# Reshaping a minibinder against holo-[acyl-carrier-protein] synthase

The surface this binder covers on holo-[acyl-carrier-protein] synthase combines hydrophobic side chains from several helices, a loop bearing a tryptophan, and charged residues in and around a strand. The binder is a helical miniprotein of 89 residues.

Target sequence: MITGIGLDVIETERIAEKIQKEQGFRELIFAPEEVDYCEPKTHKYEHYAARFAAKEAFFKALGTGWTTGTAFNEIIVLGDENGKPELKLTGQTAATLQYLSLDKVKISLSHLKNIAAAVVVIED

Starting binder: SILSAIEKLIEIAEEYKNGNRSKEMFEKLTDAFGELIKEYFKGSAEMREAIVPYMSPVLRILFEAESLDDELIDFLLDIIYKIREKILQ

Computed backbone of the complex, before any changes:
């Protein structure tokens, strides 16, 4: 049964601006694994933006939005063995959401030059 | 220091709540959060682990908005006071 669904759309320039300020936004939002994936890409900010949209869509799918005990960089969006995007939880965020039975997550991503979008579905 | 950064963020958030909610004041608020992020990464792993779950709600509020209504600024203040509590522990 679907217990939550979320959608987010974001301009790639908003992500680019935050990362380019070098105030730690990149590290607060993205896990090292995601940075390692995105940084060498020619259009890296499109890839960063898609991952941010996925995390924001995930928070929207949770329904409460303001759940303490969750962190952006503990919500990791990378490809599985076939390159299909998946969302994995780590650290305290994983512990919290397993406790709430909110850890069965499906995602889909899309991005263009200046816009990224993600949809997240949480199943019981 | 992370304590001085959180105290400044609280000061600016209170000023925003009680006064002029201009675009300029909102930018001061987001800049103060940027300074907190810098100090956060200079801190110990133990300190970072203690406060990172509270940093996400602040990020979401300040990234998506261009101004805050009464409900959002009260919620923001509640969270950043909790961050200060964790820092002082």
């Amino acid at each position: 049964m679907i217990t939550g669904i979320g959608l987010d759309v974001i301009e790639t320039e908003r992500i680019a601006e935050k990362i380019q300020k070098e105030q730690g936004f990149r590290e607060l939002i993205f896990a090292p694994e995601e940075v390692d994936y995105c940084e060498p890409k020619t259009h890296k900010y499109e890839h960063y933006a898609a991952r941010f949209a996925a995390k924001e869509a995930f928070f929207k799918a949770l329904g409460t939005g303001w759940t303490t005990g969750t962190a952006f960089n503990e919500i990791i969006v990378l490809g599985d063995e076939n390159g299909k995007p998946e969302l994995k939880l780590t650290g305290q965020t994983a512990a919290t959401l397993q406790y709430l039975s909110l850890d069965k997550v499906k995602i889909s991503l899309s991005h263009l030059k200046n816009i990224a979008a993600a949809v997240v579905v949480i199943e019981d | 220091s992370i304590l001085s950064a959180i105290e400044k963020l609280i000061e600016i958030a209170e000023e925003y709540k009680n006064g002029n909610r201009s675009k300029e004041m909102f930018e001061k608020l987001t800049d103060a959060f940027g300074e907190l992020i810098k100090e956060y990464f200079k801190g110990s792993a133990e300190m970072r682990e203690a406060i990172v779950p509270y940093m996400s709600p602040v990020l979401r509020i300040l990234f998506e908005a261009e101004s805050l209504d009464d409900e959002l600024i009260d919620f923001l203040l509640d969270i950043i006071y909790k961050i200060r509590e964790k820092i002082l522990q």

Every structure and binding change described here is a computational prediction, with no experimental observation behind it. Each trial makes one or more replacements in the current lead, the best binder up to that point, and is judged against it.

## Val52Asn

Is Val52Asn a neutral change as far as binding goes?

Result: No, it is predicted to be beneficial, and the variant becomes the current lead. In binder helix 3, valine rests against target Ala71. Asparagine instead brushes target Leu28, Ala71, Asn73 and Glu74, while binder Ser56 loses a hydrogen bond to the target's Thr70 backbone. An amide may suit this partly polar spot, but such light contacts hardly explain the gain.

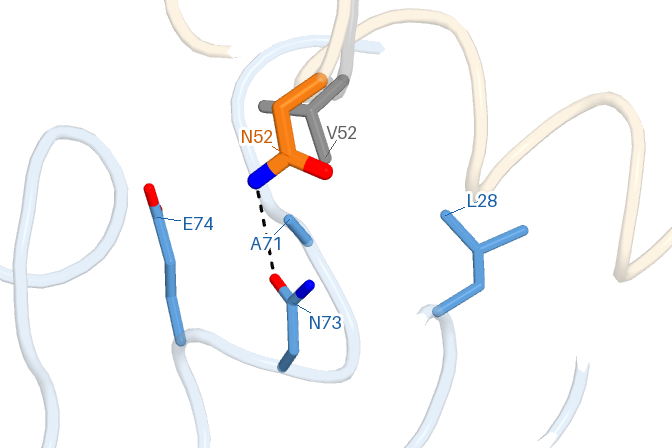
Val52Asn beside target Leu28, Ala71, Asn73 and Glu74, with the old side chain gray, the new one orange and target residues blue. Throughout, dashed lines are the polar contacts of just the one model drawn; the text follows the consensus of the predictions, so the two can differ.

## Met55Lys, Ser56Lys and Pro57Ala

Met55Lys with Ser56Lys and Pro57Ala: good idea or bad idea for binding?

Result: A bad idea; predicted binding drops sharply, and the set is discarded. In the current lead's helix 3, Met55 meets target Leu28, Ser56 hydrogen-bonds to the target's Phe72 backbone, and Pro57 grazes the tryptophan loop. The variant cannot be placed reliably on the target. Two long, charged side chains may fit poorly against hydrophobic surface, though no replacement is tested separately.

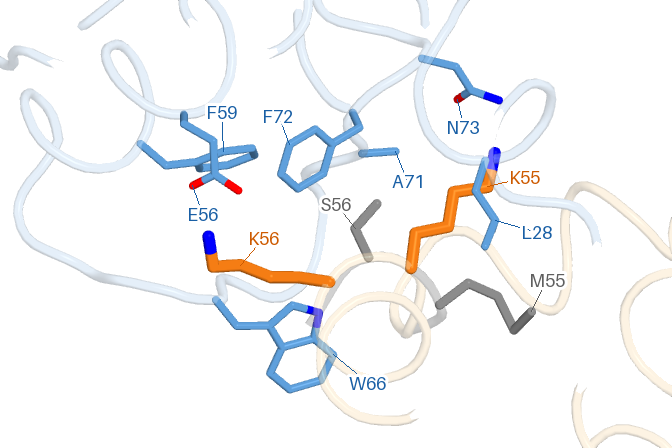
Ser56Lys and Met55Lys near target Leu28, Ala71 and Phe72.

## Asp31Ser, Lys38Leu and Leu59Val

How would Asp31Ser, Lys38Leu and Leu59Val change the binder's engagement with the target?

Result: Modelled engagement is about unchanged, so the current lead stays. In helix 2, position 31 gives up a faint contact with target Gln23, which leucine at 38 touches as lysine does. In helix 3, the shorter Val59 keeps target Ile29 and Phe72 but misses Phe25 and Leu28. Binder Ile37 also loses target Phe25, yet the thinner packing appears tolerable in this combination.

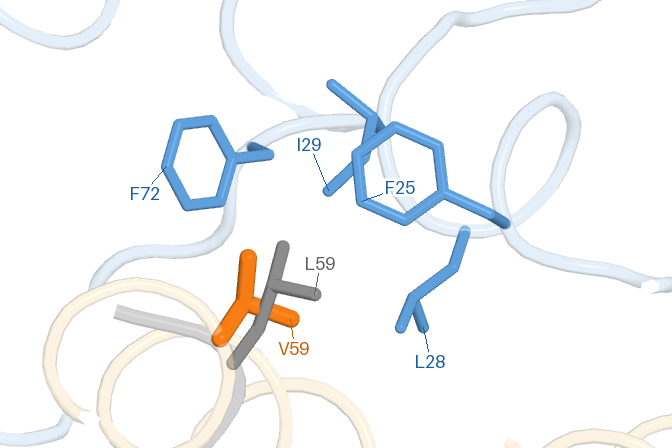
Leu59Val among target Phe25, Leu28, Ile29 and Phe72.

## Ser56Ala and Arg60Ala

Do Ser56Ala and Arg60Ala make this a better or a worse binder?

Result: A far worse binder in the prediction, and neither is kept. Binder Arg60, in helix 3, forms a salt bridge with target Glu56 and lies against Phe59, Trp66 and Phe72; alanine retains only Trp66. Binder Ala56 still touches target Phe72 but has no hydroxyl to bond with its backbone. These losses together probably outweigh gains elsewhere, including a salt bridge from binder Glu66 to target Arg14.

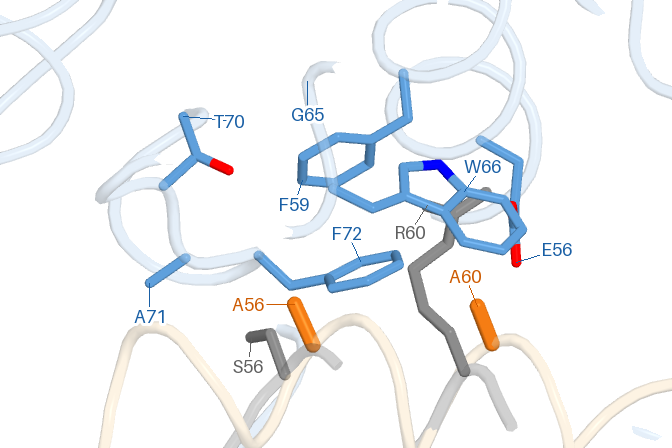
Arg60Ala and Ser56Ala with target Glu56, Phe59, Trp66 and Phe72.

## Phe33Leu

Is Phe33Leu neutral for binding?

Result: No, it is computed to be highly detrimental and is dropped. Phe33, in binder helix 2, sits against target Phe25 and Leu28. With leucine, no dependable bound arrangement emerges, so there are no new contacts to compare. Both residues are hydrophobic, which suggests that the ring's size or shape matters, either for the interface or for the binder's own fold.

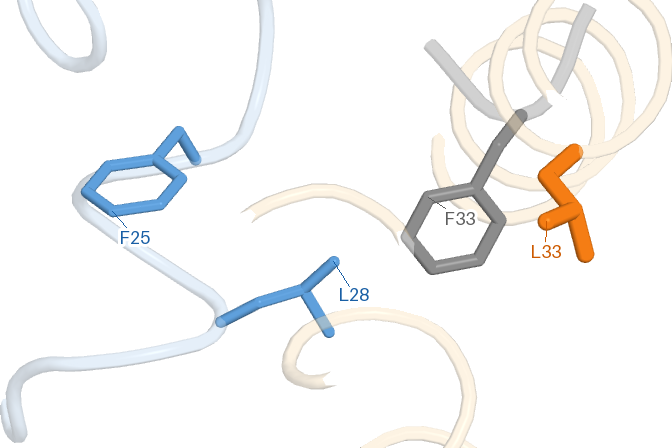
Phe33Leu next to target Phe25 and Leu28.

## Ile37Asn and Arg60Lys

Ile37Asn plus Arg60Lys: a good or a bad idea?

Result: Neither, really. Predicted binding holds steady, and the current lead stands. Position 37 in helix 2 trades packing against target Gly24, Phe25 and Leu28 for a hydrogen bond to the Gln23 backbone. Lysine at binder position 60 preserves the salt bridge to target Glu56 and contact with Trp66 and Phe72, though not Phe59. Being long and positive, it plausibly covers much of arginine's role.

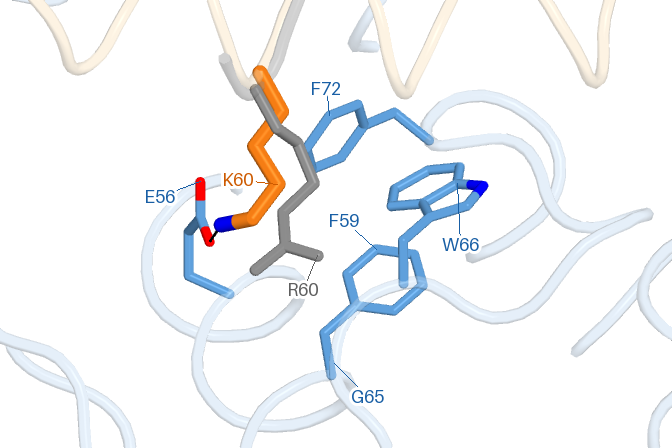
Arg60Lys facing target Glu56, Phe59, Trp66 and Phe72.

## Lys38Ser and Glu64Arg

What would Lys38Ser and Glu64Arg do to engagement with the target?

Result: They strengthen predicted engagement, and both enter the current lead. Glu64, in the binder loop after helix 3, sits near the similarly negative target Glu56. Arginine instead forms a salt bridge with target Asp8, hydrogen-bonds to the Val9 backbone and contacts Ile10 and Arg14, although it approaches the target's positive Lys60. Binder Ser38 only skims target Gln23. The charge reversal is an appealing explanation, but this trial does not separate the two replacements.

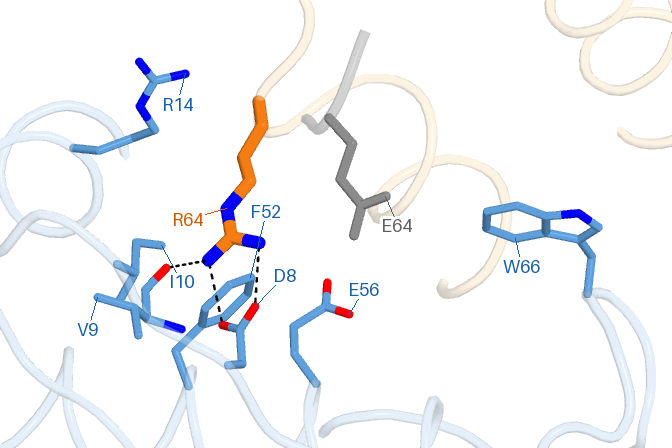
Glu64Arg with target Asp8, Val9, Ile10, Arg14 and Glu56.

## Arg60Asn

Does Arg60Asn yield a better or a worse binder?

Result: A worse binder, as modelled, so arginine stays. Asparagine still reaches target Trp66 and Phe72 from helix 3, but loses Phe59 and the Glu56 salt bridge. Taken with the lysine variant, this suggests that length, positive charge or both are useful here.

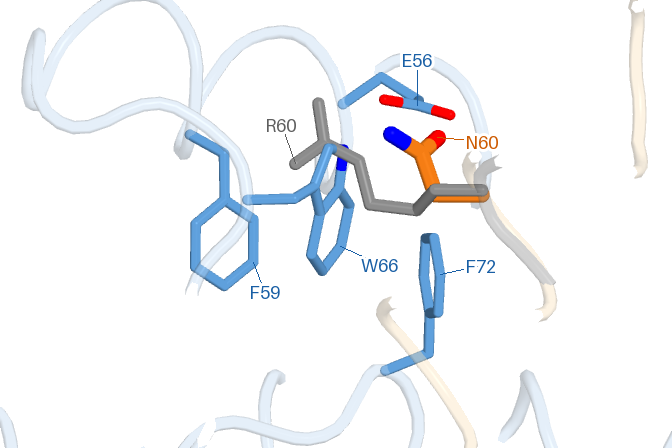
Arg60Asn opposite target Glu56, Phe59, Trp66 and Phe72.

## Phe41Lys

As far as binding goes, is Phe41Lys a neutral replacement?

Result: No, it is expected to help, and it joins the current lead. In helix 2, phenylalanine covers target Gly24, Glu27 and Leu28; lysine keeps the first two. Binder Tyr40 now meets target Leu28 and hydrogen-bonds to Asn73, and binder Asn52 settles against target Ala71, while a few hydrophobic contacts lapse elsewhere. The benefit may come from this rearrangement or from placing positive charge near acidic Glu27, although no salt bridge appears.

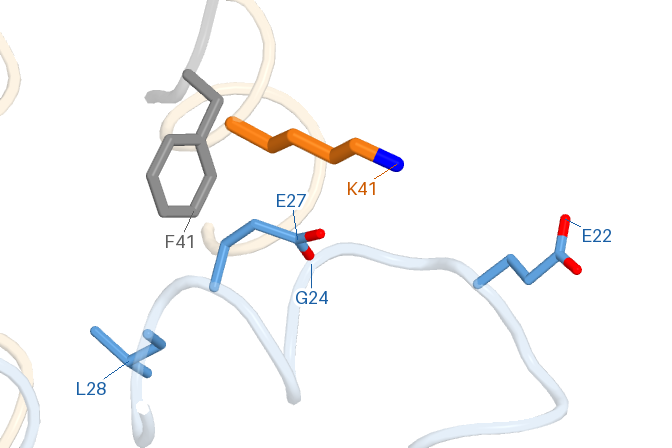
Phe41Lys alongside target Gly24, Glu27 and Leu28.

## Tyr40Met

Tyr40Met: good idea or bad idea for binding?

Result: A bad idea; computed binding falls steeply, and tyrosine is retained. Methionine at this helix 2 position hardly reaches target Leu28 and loses the hydrogen bond to Asn73. Neighbouring binder Lys41 also comes away from target Gly24 and Glu27. Despite new polar contacts elsewhere, a flexible chain seems a poor substitute for a rigid ring tipped with a hydroxyl.

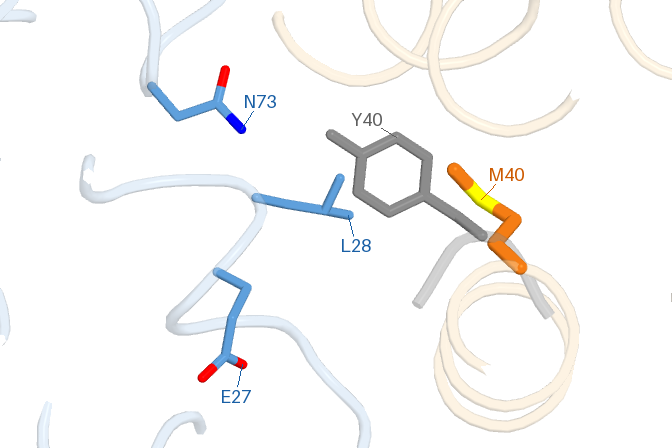
Tyr40Met near target Glu27, Leu28 and Asn73.

## Ser38Pro, Tyr40Phe and Lys41Arg

How would Ser38Pro, Tyr40Phe and Lys41Arg alter engagement?

Result: They weaken it in the prediction and are not adopted. All lie in helix 2. Proline touches target Gln23 but loses serine's backbone hydrogen bond to it. Phenylalanine cannot bond to target Asn73 and only grazes Leu28, while arginine keeps target Glu27 without Gly24. The missing hydrogen bonds, or proline's tendency to disturb helices, could contribute.

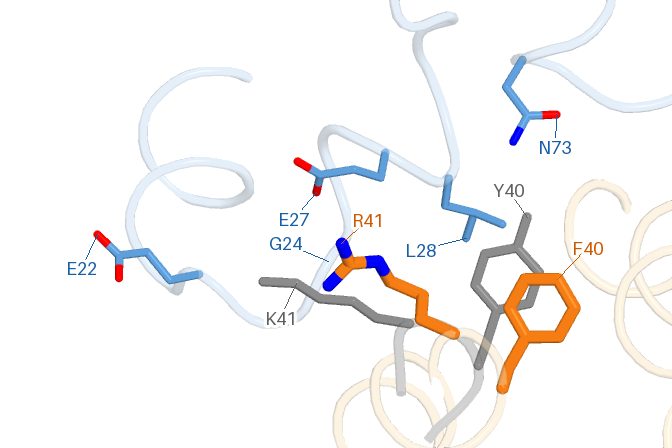
Lys41Arg and Tyr40Phe with target Gly24, Glu27, Leu28 and Asn73.

## Ser56Asn and Leu59Tyr

Is the binder better or worse with Ser56Asn and Leu59Tyr?

Result: It is predicted to be much worse, and the current lead is unchanged. In helix 3, Asn56 stays against target Ala71 and Phe72 but lacks serine's bond to the Phe72 backbone. Binder Tyr59 keeps target Phe25 and Ile29 while exchanging Phe72 for Phe52. Binder Tyr40 and Pro53 lose hydrogen bonds too, so the bulkier pair may shift how the binder sits.

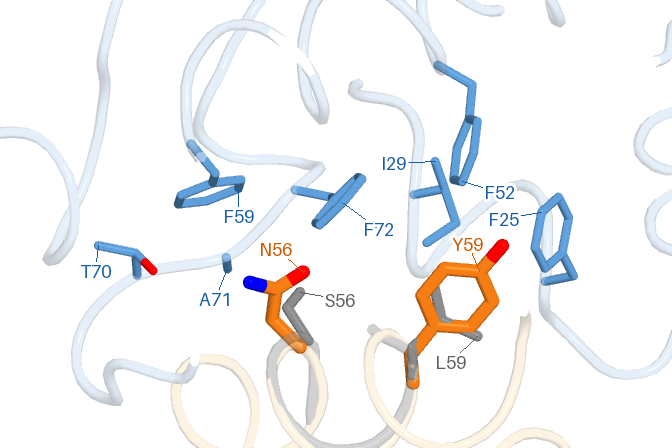
Leu59Tyr and Ser56Asn among target Phe25, Ile29, Phe52 and Phe72.

## Arg64Ala

Is Arg64Ala a neutral change for binding?

Result: No, it is modelled as strongly detrimental, so arginine remains. Alanine loses the salt bridge to target Asp8 and the bond to the Val9 backbone, leaving only a glancing contact with Trp66. Relief from the target's positive Arg14 and Lys60 apparently cannot compensate. This suggests that arginine contributes contacts of its own from the binder loop, beyond removing the original glutamate's repulsion.

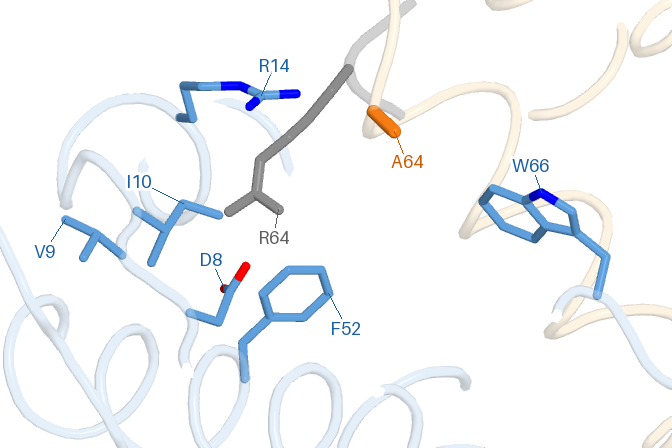
Arg64Ala beside target Asp8, Val9, Arg14 and Trp66.

## Pro53Tyr, Pro57Val and Arg60Gln

Pro53Tyr, Pro57Val and Arg60Gln together: good or bad for binding?

Result: Bad; expected binding drops a long way, and all three are set aside. Along helix 3, Tyr53 still bonds to the target's Gly69 backbone, but Val57 loses proline's contact with target Thr68. Binder Gln60 keeps only target Phe72, giving up Glu56, Phe59, Gly65 and Trp66. That fits the earlier cost of uncharged residues at 60, though the other replacements may share responsibility.

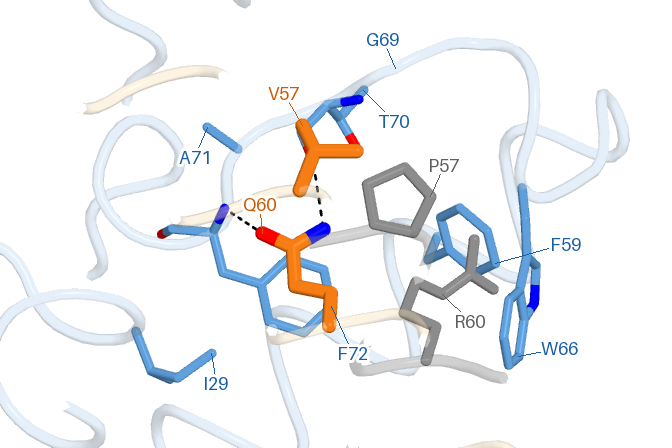
Arg60Gln and Pro57Val near target Phe59, Trp66, Gly69 and Phe72.

## Ile37Val, Pro53Ser and Pro57Ile

How does engagement respond to Ile37Val, Pro53Ser and Pro57Ile?

Result: Computed engagement strengthens, and all three pass into the current lead. Val37 in helix 2 adds target Phe25 to its contacts with Gly24 and Leu28. In helix 3, Ser53 maintains a bond to the target's Gly69 backbone, and Ile57 reaches target Trp66 as well as Thr68. Broader hydrophobic packing, or removing two helix prolines, may explain the joint gain. Binder Arg60 loses its salt bridge to target Glu56, so that pairing seems dispensable here.

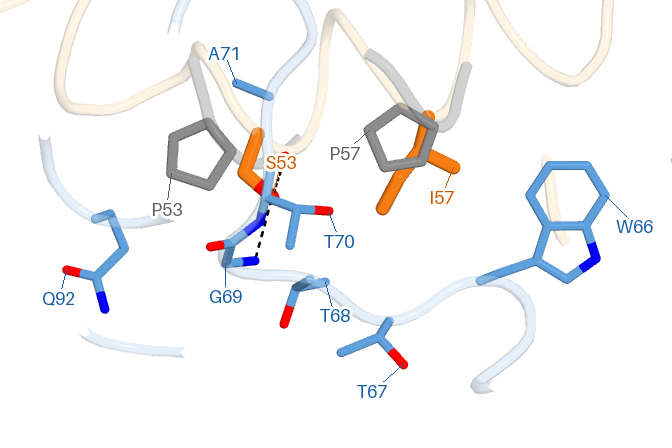
Pro53Ser and Pro57Ile along target Trp66, Thr68 and Gly69.

## Asp74Asn

Does Asp74Asn turn this into a better or a worse binder?

Result: Neither; predicted binding stays comparable, and aspartate is kept. This helix 4 position makes no lasting target contact with either side chain, which probably explains why removing its charge matters so little.

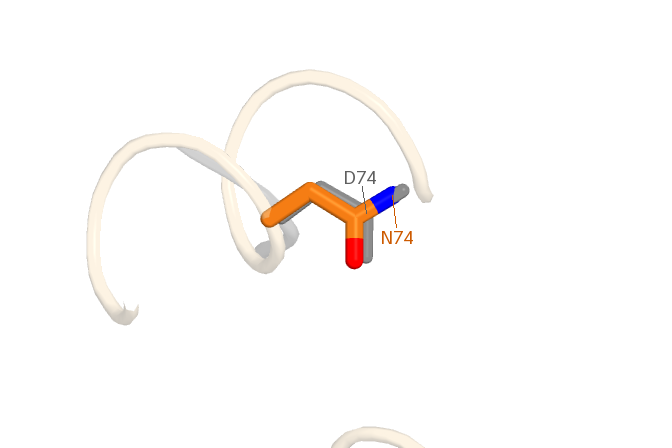
Asp74Asn, with no target residue near enough to be drawn.

## Tyr54Lys, Leu72Phe and Phe75Trp

Are Tyr54Lys, Leu72Phe and Phe75Trp neutral in combination?

Result: No, they are predicted to be very detrimental and are rejected. Lysine in helix 3 loses tyrosine's contact with target Thr68. In helix 4, both new rings lean on target Trp66, which the original Phe75 already contacts and Leu72 just brushes. Binder helix 2 loses contacts with target Gln23 and Phe25, even as binder Arg60 regains its salt bridge. The added bulk may tilt the binder, but the individual effects are unresolved.

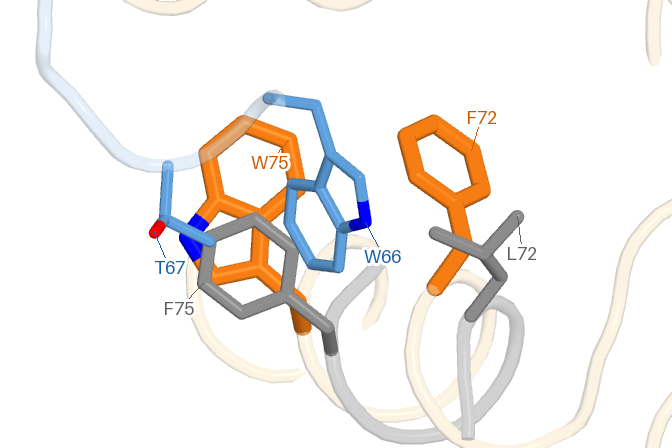
Phe75Trp and Leu72Phe by target Trp66 and Thr67, with the old binder overlaid on the new pose.

## Ser53Leu

Ser53Leu: a good idea or a bad one?

Result: Neither, really. Modelled binding holds about level, so serine stays. Leucine in helix 3 spreads over target Gly69, Thr70, Ala71 and Gln92 but gives up the hydrogen bond to Gly69. Binder Asn52, Tyr54 and Ser56 also shed packing contacts, so gains and losses may cancel.

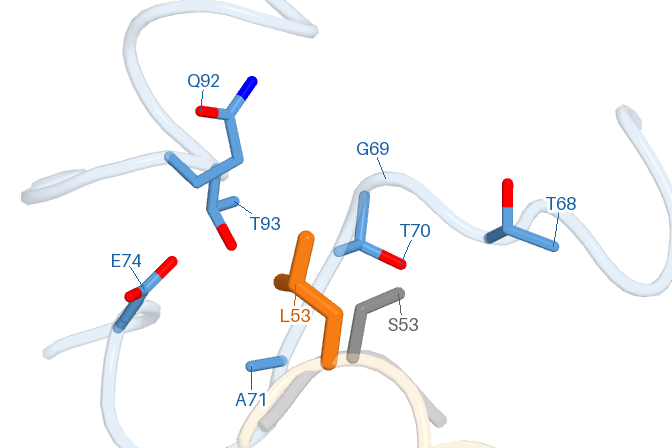
Ser53Leu with target Gly69, Thr70, Ala71 and Gln92.

## Which design comes out best?

The best design carries Ile37Val, Lys38Ser, Phe41Lys, Val52Asn, Pro53Ser, Pro57Ile and Glu64Arg. It is predicted to bind far better than the starting binder, and its interface is modelled with confidence.

Final binder: SILSAIEKLIEIAEEYKNGNRSKEMFEKLTDAFGELVSEYKKGSAEMREAINSYMSIVLRILFRAESLDDELIDFLLDIIYKIREKILQ

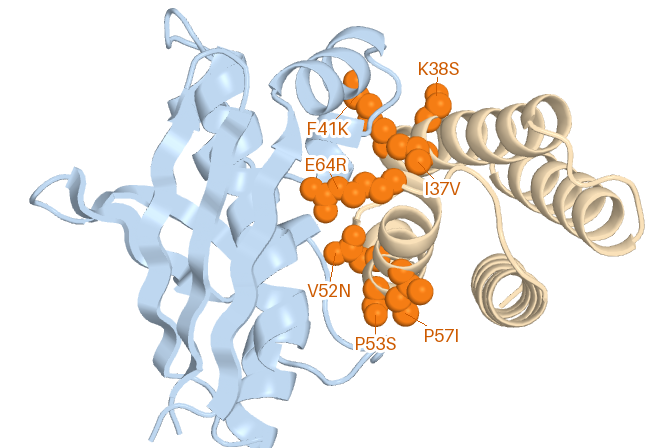
The final complex, with the target pale blue, the binder pale orange and side chains that differ from the start as orange spheres.

## What does this target want from a binder?

The predictions favor a hydrophobic centre built on binder helices 2 and 3. Binder Phe33, Val37, Met55 and Leu59 cover the patch around target Phe25 and Leu28. Binder Ile57, Ile61 and Phe75 gather around target Trp66, while binder Phe63, never varied, lies against target Ile10, Ile15 and Phe52.

Single replacements give the firmest guidance. On the binder, they favor phenylalanine at 33, tyrosine at 40 reaching target Leu28 and Asn73, lysine at 41 beside target Glu27, asparagine at 52, and arginine at 64 pairing with target Asp8. Position 60 appears to need a long, positive side chain along the target's aromatic rings, with or without a salt bridge. Serine at 56, bonded to the target's Phe72 backbone, also looks preferred, although it is only ever changed alongside other residues.

The predictions argue against short or uncharged residues at binder positions 60 and 64, an acidic residue at 64, and removing the rings at 33 or 40. More tentatively, they discourage lysines at 55 and 56, extra bulk at 56 and 59, and larger helix 4 rings around target Trp66.